Client: The target is a Rad60/SUMO-like domain-containing protein from Archaea, possibly just one domain of it: MMIQVEDSRTGKLIKLDVKEHHKIERIVDIILKHMGLLQENRSYTLVLDGKELNPQLTIEDCIHKMGLKENDKLTLWARVVGGAW

The starting binder is this nanobody: DVQLVESGGGLVQPGGSLRLSCAASGRTSILAVMGWFRQAPGKEREFIGAIFLIDGIKYYALSEKGRFTISRDNSKNTLYLQMNSLRPEDTAVYYCAAGLREDFGEEDVDYWGQGTLVTVSS

Here is the predicted structure of the unmutated complex.
């Protein structure tokens, strides 16, 4: 299943071909490694249509529960430490 | 002690298709990622895409615009690049690459093949 991911800071896009059993946390980890964003004091999440995807969800969960579909664009979002929304 | 050998390059007409192969040999069990780069005359080497060997996730540079597909055979020792809708600007030497870590930019590549030439000519 093809998805696109945009880094919200730079607008850089990549495409990923993922399988239904893959978890969101694994996909985030790959993206951070590719973009060189593995820093100790930041966490990142994927957002679909303004909805944060729980890292423990699989792609299958996102298809059935969150409306994820072929070629959807997700946004990589840095979580703010300290509770700011 | 990993060797990568590309094959399948050649002359092809615009709009045509070509499948490149990369045979990996030696201590391939240590590899974390395999992928493809290309270098056109007078240009810097360009990342095309890669596959993570532990779970089969693939990622692609946006510039290929969906015309190229990476796959592996059942033995997982041969990587393929399927190229469709070829254009003259796809003329380049195509390189198979492999890495020991999942960081996969050009600077992170641990093993390179010798390259195979693809010429797209009208």
């Amino acid at each position: 299943m093809m998805i696109q991911v945009e880094d919200s800071r730079t607008g850089k896009l990549i495409k990923l071909d993922v399988k239904e059993h893959h978890k969101i946390e694994r996909i985030v980890d790959i993206i951070l490694k590719h973009m060189g964003l593995l820093q100790e004091n930041r966490s990142y999440t994927l957002v679909l249509d303004g909805k944060e995807l729980n890292p423990q969800l699989t792609i299958e969960d996102c298809i059935h529960k969150m409306g994820l579909k072929e070629n959807d664009k997700l946004t990589l979002w840095a979580r703010v430490v300290g509770g700011a929304w | 002690d990993v060797q990568l050998v590309e094959s399948g390059g050649g002359l092809v007409q615009p709009g045509g298709s070509l499948r490149l192969s990369c045979a990996a040999s030696g201590r391939t069990s240590i590899l974390a990622v395999m992928g493809w780069f290309r270098q056109a005359p007078g240009k810097e080497r360009e990342f095309i895409g890669a596959i993570f060997l532990i779970d089969g996730i693939k990622y692609y540079a946006l510039s290929e615009k969906g015309r190229f597909t990476i796959s592996r055979d059942n033995s997982k020792n041969t990587l393929y690049l399927q190229m469709n809708s070829l254009r003259p600007e796809d003329t380049a030497v195509y390189y198979c690459a492999a890495g020991l870590r999942e960081d996969f930019g050009e600077e992170d590549v641990d093993y390179w093949g010798q390259g195979t030439l693809v010429t797209v000519s009208s």

Where do they meet?

Consultant: The site spans the target's strand from Leu13 to Val18, loop residue His22, and a helix carrying Arg26, Ile30, Lys33 and His34. The nanobody's CDR2 and adjoining framework pair with the strand and lean on the helix, while CDR3 supplies salt bridges. Numbering is sequential along each chain, with no antibody scheme. All structures and binding outcomes here are predictions, with no experimental measurements behind them.

Client: The starting design is our template until something improves on it. Its Phe52, in CDR2, rests against target Ile30. What happens with phenylalanine 52 to glycine?

Consultant: That design is predicted to bind far worse, and no reliable pose emerges. Glycine probably leaves a gap over Ile30 and may loosen the loop.

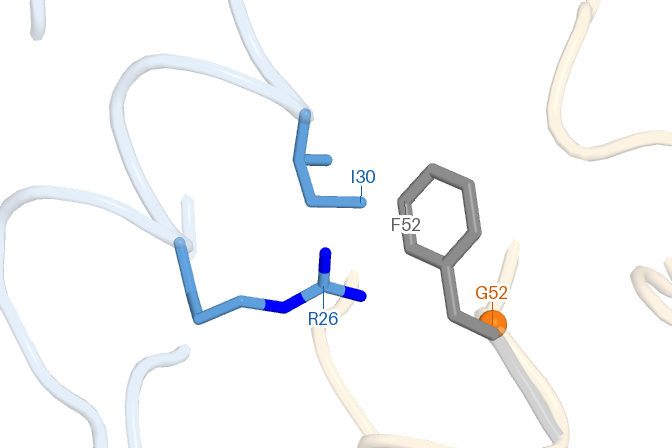
Phenylalanine 52 to glycine, with the old side chain in gray, the new residue in orange, and target Arg26 and Ile30 in blue. Dashes in these pictures mark polar contacts in a single prediction; the text goes by what most predictions agree on, which may be fewer bonds.

Client: How about aspartate 55 to serine with isoleucine 57 to leucine? In CDR2, Asp55 has a backbone hydrogen bond with target His22 and a salt bridge to Arg26, while Ile57 touches His22 and Ile30.

Consultant: The pair is predicted to bind much worse, with no convincing placement. Serine gives up the charge, and leucine branches differently, so either could be responsible.

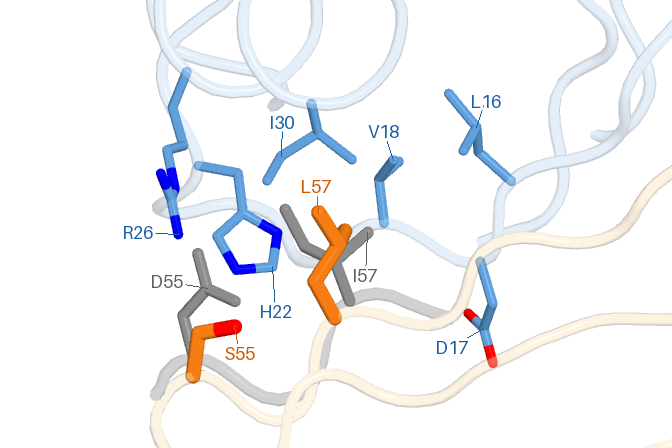
Isoleucine 57 to leucine and aspartate 55 to serine, near target His22, Arg26 and Ile30.

Client: And phenylalanine 52 to valine with aspartate 103 to proline? Phe52 covers target Ile30, and Asp103, in CDR3, only grazes target Lys33.

Consultant: Predicted binding is about the same, so the template stays. Val52 just brushes target Arg26 and Ile30, and Pro103 settles against Lys33. Binder Tyr59 and Tyr60 gain packing with target Ile30 and Lys15 respectively, while Asp55 loses its packing against His22.

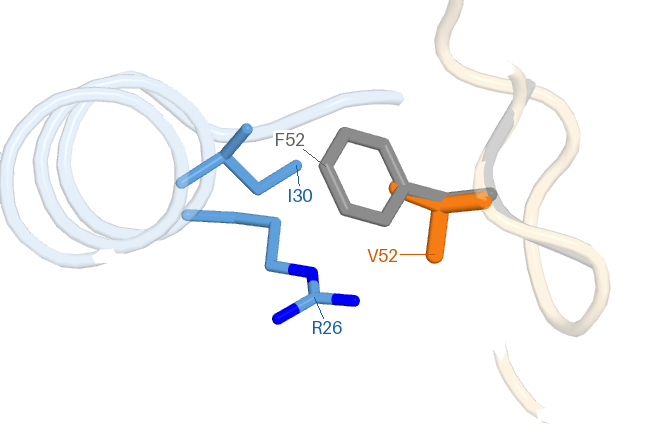
Phenylalanine 52 to valine, beside target Arg26 and Ile30.

Client: Tyr59, in CDR2, lies against target Leu16 and His34. What of tyrosine 59 to arginine, plus aspartate 103 to serine beside target Lys33?

Consultant: This design is predicted to bind far worse and cannot be placed reliably. I suspect the cost of putting a charge against a largely hydrophobic surface, though the serine may contribute.

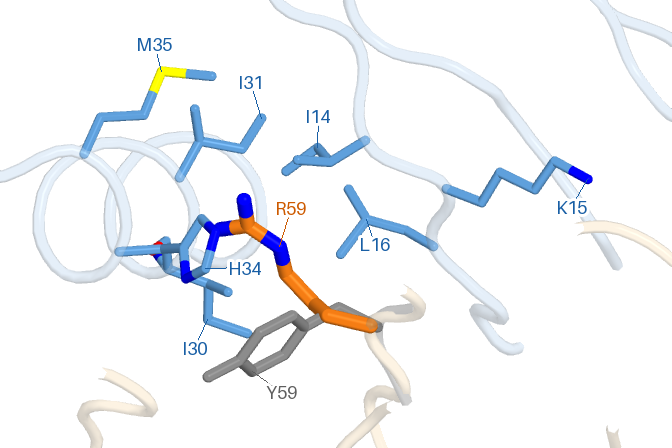
Tyrosine 59 to arginine, laid onto the earlier design's pose near target Leu16, Ile30 and His34.

Client: What does phenylalanine 52 to valine do alone, at that contact with target Ile30?

Consultant: It is predicted to bind better and becomes the template. Val52 keeps the Ile30 contact and binder Tyr59 gains one, although Asp55 stops packing against target His22. The smaller side chain may let Tyr59 move closer. By comparison, the earlier Pro103 apparently cancels this benefit.

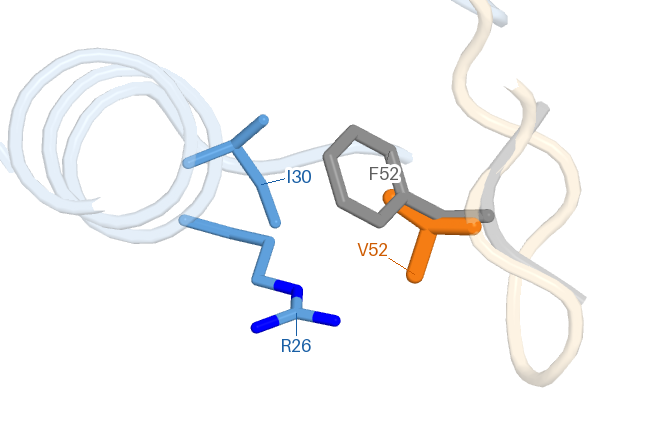
Phenylalanine 52 to valine, with target Arg26 and Ile30.

Client: Now take valine 52 to phenylalanine, glycine 99 to phenylalanine and glycine 105 to arginine. Val52 touches target Ile30, and neither CDR3 glycine has a lasting contact.

Consultant: Together they are predicted to bind better, so all three enter the template. Phe52 covers target Ile30, Arg105 reaches His34, and Phe99 makes no consistent contact. Binder Asp55 regains its His22 packing, Lys58 forms a salt bridge with target Asp17, and Tyr59 reaches Ile31. Since valine alone is favored at 52, the gain probably involves the CDR3 replacements, whose shares cannot be separated.

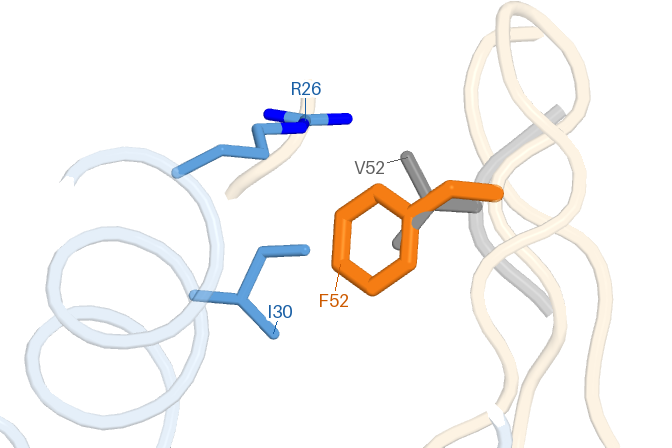
Valine 52 to phenylalanine, next to target Arg26 and Ile30.

Client: What about isoleucine 57 to glutamine with phenylalanine 104 to asparagine? Ile57 sits against target His22, Arg26 and Ile30, and Phe104, in CDR3, against Ile30, Lys33 and His34.

Consultant: The prediction is far worse binding, without a dependable pose. Both residues turn polar, which likely strips hydrophobic cover from the helix.

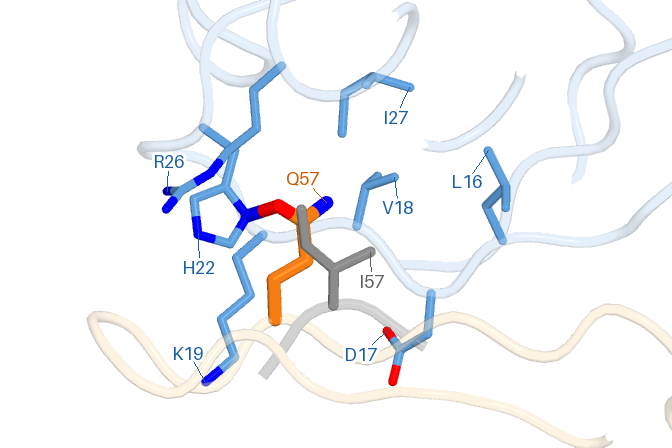
Isoleucine 57 to glutamine, among target Val18, His22 and Arg26.

Client: Suppose we combine phenylalanine 52 to tryptophan, aspartate 55 to serine and phenylalanine 104 to histidine. Both phenylalanines touch target Ile30, and Asp55 holds His22 and Arg26.

Consultant: That combination is predicted to bind much worse, and its position is uncertain. Crowding at 52, lost charge at 55 and a more polar ring at 104 are all plausible causes.

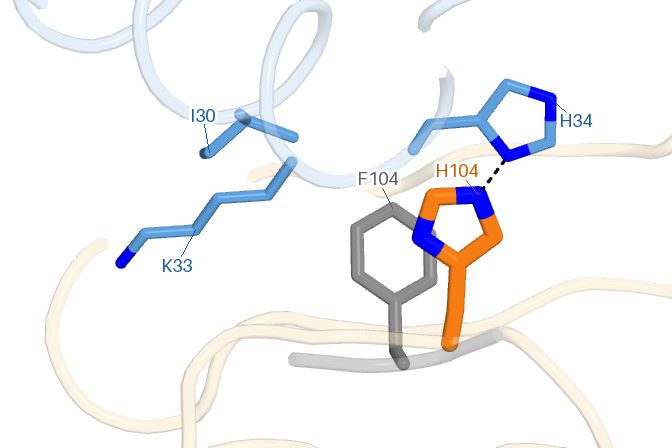
Phenylalanine 104 to histidine, by target Ile30, Lys33 and His34.

Client: Ala32, in CDR1, has no regular contact with the target. How does alanine 32 to leucine fare?

Consultant: It is predicted to bind about equally well and is not kept. Leucine also stays clear of the target, which probably explains why, though binder Tyr60 loses its packing against target Lys15.

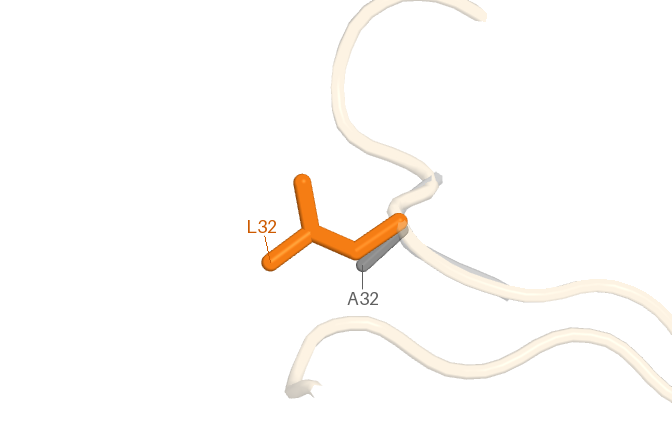
Alanine 32 to leucine, with no target residue close enough to draw.

Client: And phenylalanine 52 to glutamate with lysine 58 to serine? Phe52 meets target Ile30, while Lys58, in CDR2, engages target Asp17 through packing, a backbone hydrogen bond and a salt bridge.

Consultant: Binding is predicted to be far worse, with no trustworthy pose. A carboxylate probably suits Ile30 poorly, and serine cannot supply the salt bridge.

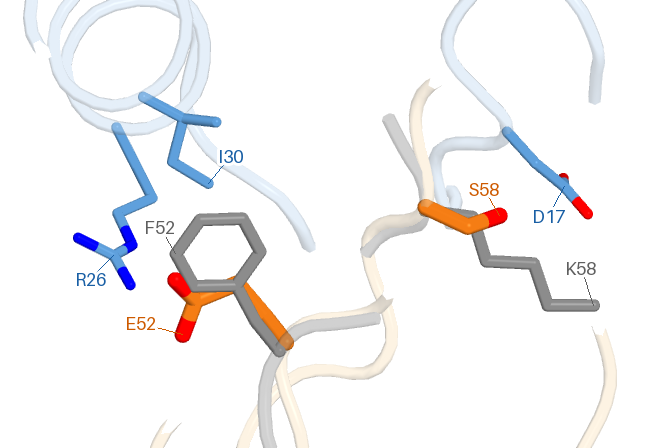
Lysine 58 to serine and phenylalanine 52 to glutamate, with target Asp17, Arg26 and Ile30.

Client: What if the only replacement is lysine 58 to asparagine, opposite target Asp17?

Consultant: That design is predicted to bind worse. Asn58 keeps the backbone bond and the packing but loses the salt bridge, and its short side chain presumably offers nothing in exchange.

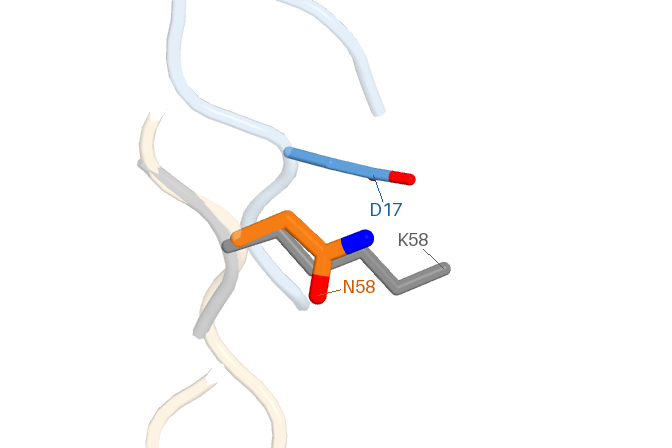
Lysine 58 to asparagine, facing target Asp17.

Client: Consider aspartate 55 to threonine with glutamate 102 to tyrosine. Both acids pair with target Arg26. Glu102, in CDR3, also pairs with Lys33, though it lies near the target's like-charged Asp29.

Consultant: It is predicted to bind much worse, and no pose is credible. Removing both acids likely leaves the helix's positive charges without partners.

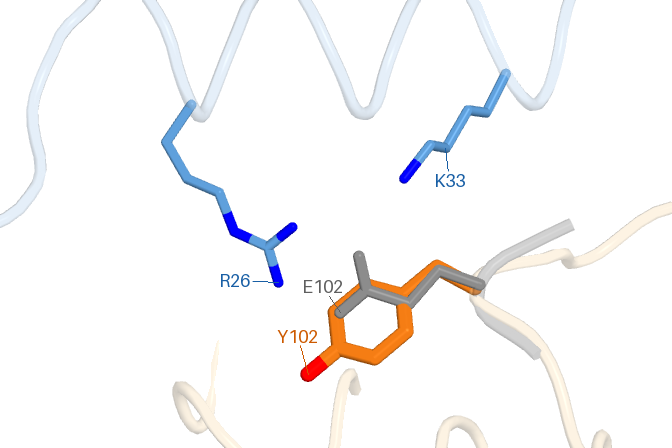
Glutamate 102 to tyrosine, laid onto the earlier design's pose beside target Arg26 and Lys33.

Client: Binder Asp103 only skims target Lys33. What comes of aspartate 103 to valine?

Consultant: Far worse binding is predicted. Val103 has no stable contact, framework Phe47 loses target His34, and binder Tyr59 loses Ile30 and Ile31. A beta-branched, hydrophobic residue may reshape CDR3 and disturb the packing nearby.

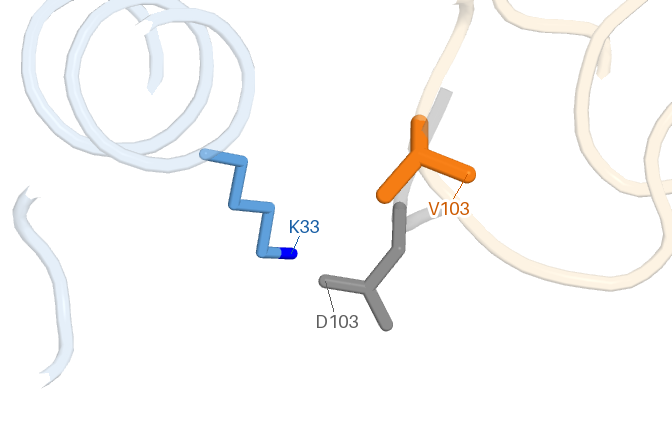
Aspartate 103 to valine, near target Lys33.

Client: How about glycine 56 to lysine with isoleucine 57 to tyrosine? In CDR2, Gly56 brushes target Asp17, and Ile57 nestles among His22, Arg26 and Ile30.

Consultant: These are predicted to bind far worse, leaving the placement unresolved. Tyrosine may be too large for that niche, or the turn may need glycine's flexibility.

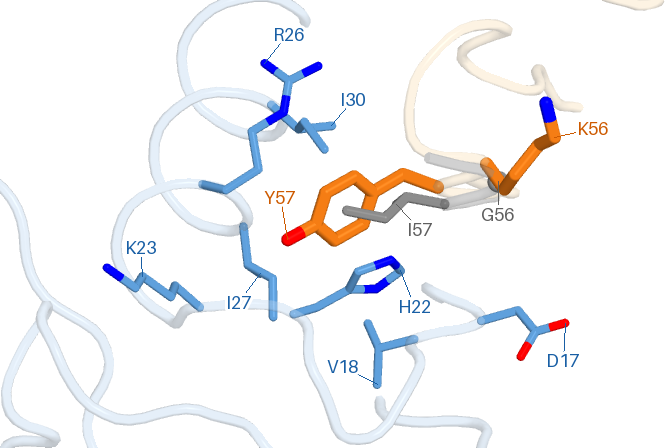
Isoleucine 57 to tyrosine and glycine 56 to lysine, around target Asp17, His22, Arg26 and Ile30.

Client: And aspartate 103 to asparagine, at that light contact with target Lys33?

Consultant: Predicted binding is essentially unchanged, and the template stays. Asn103 loses the contact just as valine does, so neither that contact nor the charge seems essential. A small polar residue probably preserves the loop's shape better than valine or proline.

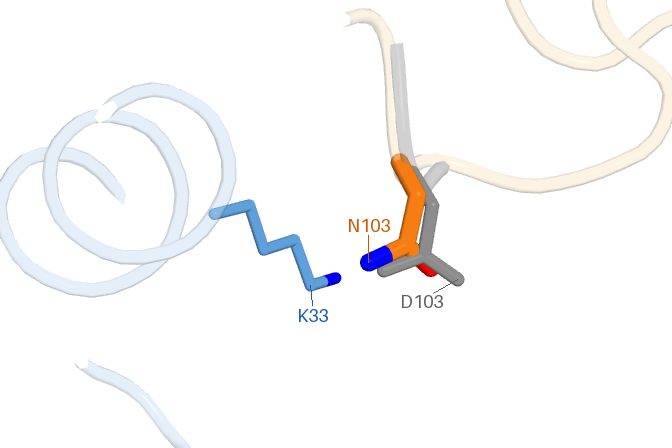
Aspartate 103 to asparagine, near target Lys33.

Client: What about lysine 58 to tyrosine with tyrosine 59 to phenylalanine? Lys58 pairs with target Asp17. Tyr59 touches target Ile14, Leu16, Ile30, Ile31 and His34, and hydrogen bonds to that histidine.

Consultant: This design is predicted to bind better and becomes the template. Tyr58 keeps the backbone bond and packing without the salt bridge, and Phe59 keeps its neighbors without the hydrogen bond. Binder Leu62 gains target Ile14, while Tyr60 and Glu102 lose packing against target Met2 and Lys33 respectively. Phenylalanine may suit the hydrophobic patch better, but the contacts do not clearly explain the gain, and neither replacement can be credited alone.

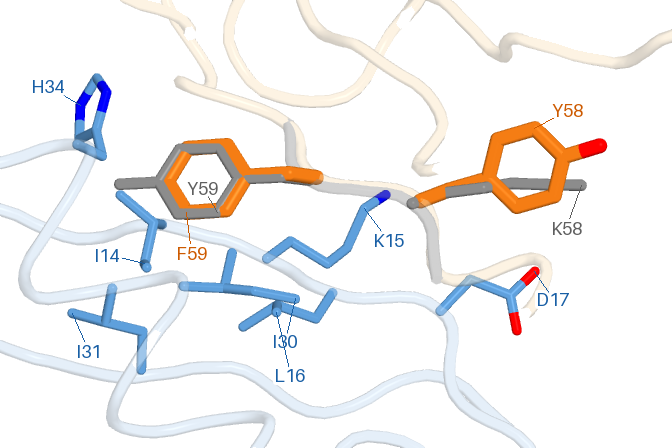
Tyrosine 59 to phenylalanine and lysine 58 to tyrosine, with target Leu16, Asp17, Ile30 and His34.

Client: Take glycine 56 to histidine, glutamate 102 to leucine and phenylalanine 104 to glutamine. Gly56 grazes target Asp17 and Lys19, Glu102 bridges Arg26 and Lys33, and Phe104 covers Ile30, Lys33 and His34.

Consultant: The result is predicted to bind much worse, with no settled pose. CDR3 probably loses both charge pairing and hydrophobic packing, and histidine could strain the CDR2 turn.

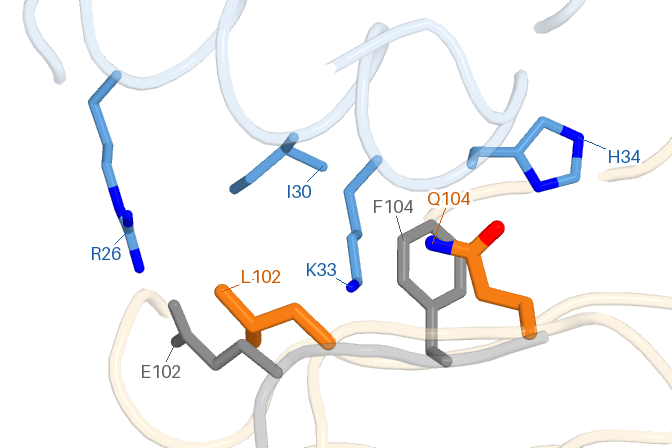
Phenylalanine 104 to glutamine and glutamate 102 to leucine, along target Arg26, Ile30, Lys33 and His34.

Client: And phenylalanine 52 to arginine with phenylalanine 104 to methionine? Both rings lie against target Ile30, and Phe104 also meets Lys33 and His34.

Consultant: That design is predicted to bind far worse, in a different pose. Binder Arg52 pairs with the target's Glu52, close to its like-charged Arg79. Met104 makes a backbone hydrogen bond with target Gly50 and touches Trp77. These contacts likely reflect displacement from the original patch and give little support for a useful second site.

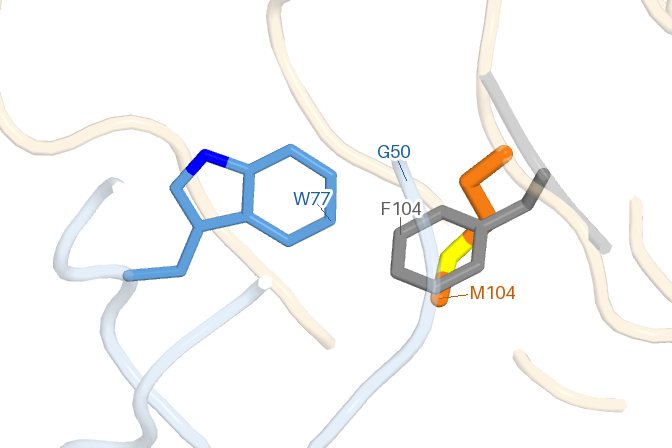
Phenylalanine 104 to methionine, with the old binder laid onto the new pose near target Gly50 and Trp77.

Client: Which design is best overall?

Consultant: The template carrying Tyr58 and Phe59: DVQLVESGGGLVQPGGSLRLSCAASGRTSILAVMGWFRQAPGKEREFIGAIFLIDGIYFYALSEKGRFTISRDNSKNTLYLQMNSLRPEDTAVYYCAAFLREDFREEDVDYWGQGTLVTVSS

It differs from the start by lysine 58 to tyrosine, tyrosine 59 to phenylalanine, glycine 99 to phenylalanine and glycine 105 to arginine. It is predicted to bind far better than the start, with a confidently modelled interface.

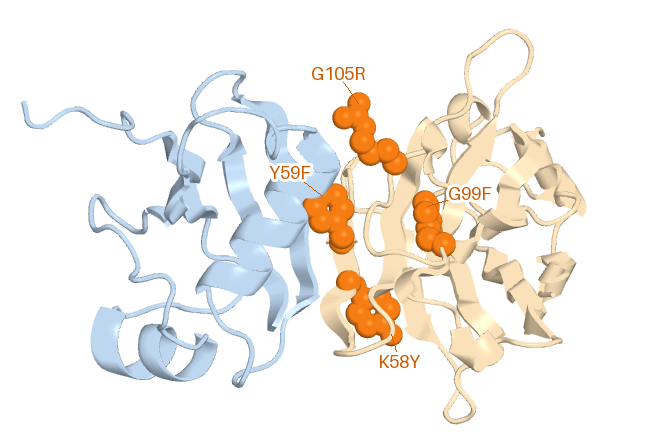
The whole final complex, with the target in pale blue, the binder in pale orange, and side chains that differ from the start as orange spheres.

Client: So what does this target want from a binder?

Consultant: The predictions favor hydrophobic cover around target Ile30 and His34: phenylalanine or valine at binder position 52, isoleucine at 57, and aromatic rings at 59 and 104. Along the strand, they favor backbone pairing from binder 58 and 60 to target Asp17 and Lys15, with Leu62 packed alongside. Position 58 does well with lysine, or with tyrosine beside Phe59. Acids at 55 and 102 complement target Arg26, and 102 also reaches Lys33. In CDR3, Phe99 and Arg105 are favored as a pair, with aspartate or asparagine at 103.

The predictions argue against glycine at 52, asparagine at 58 and valine at 103, each on its own. They also disfavor putting polar or charged residues at the hydrophobic positions, or removing the acids at 55 and 102, though that evidence comes from combined replacements.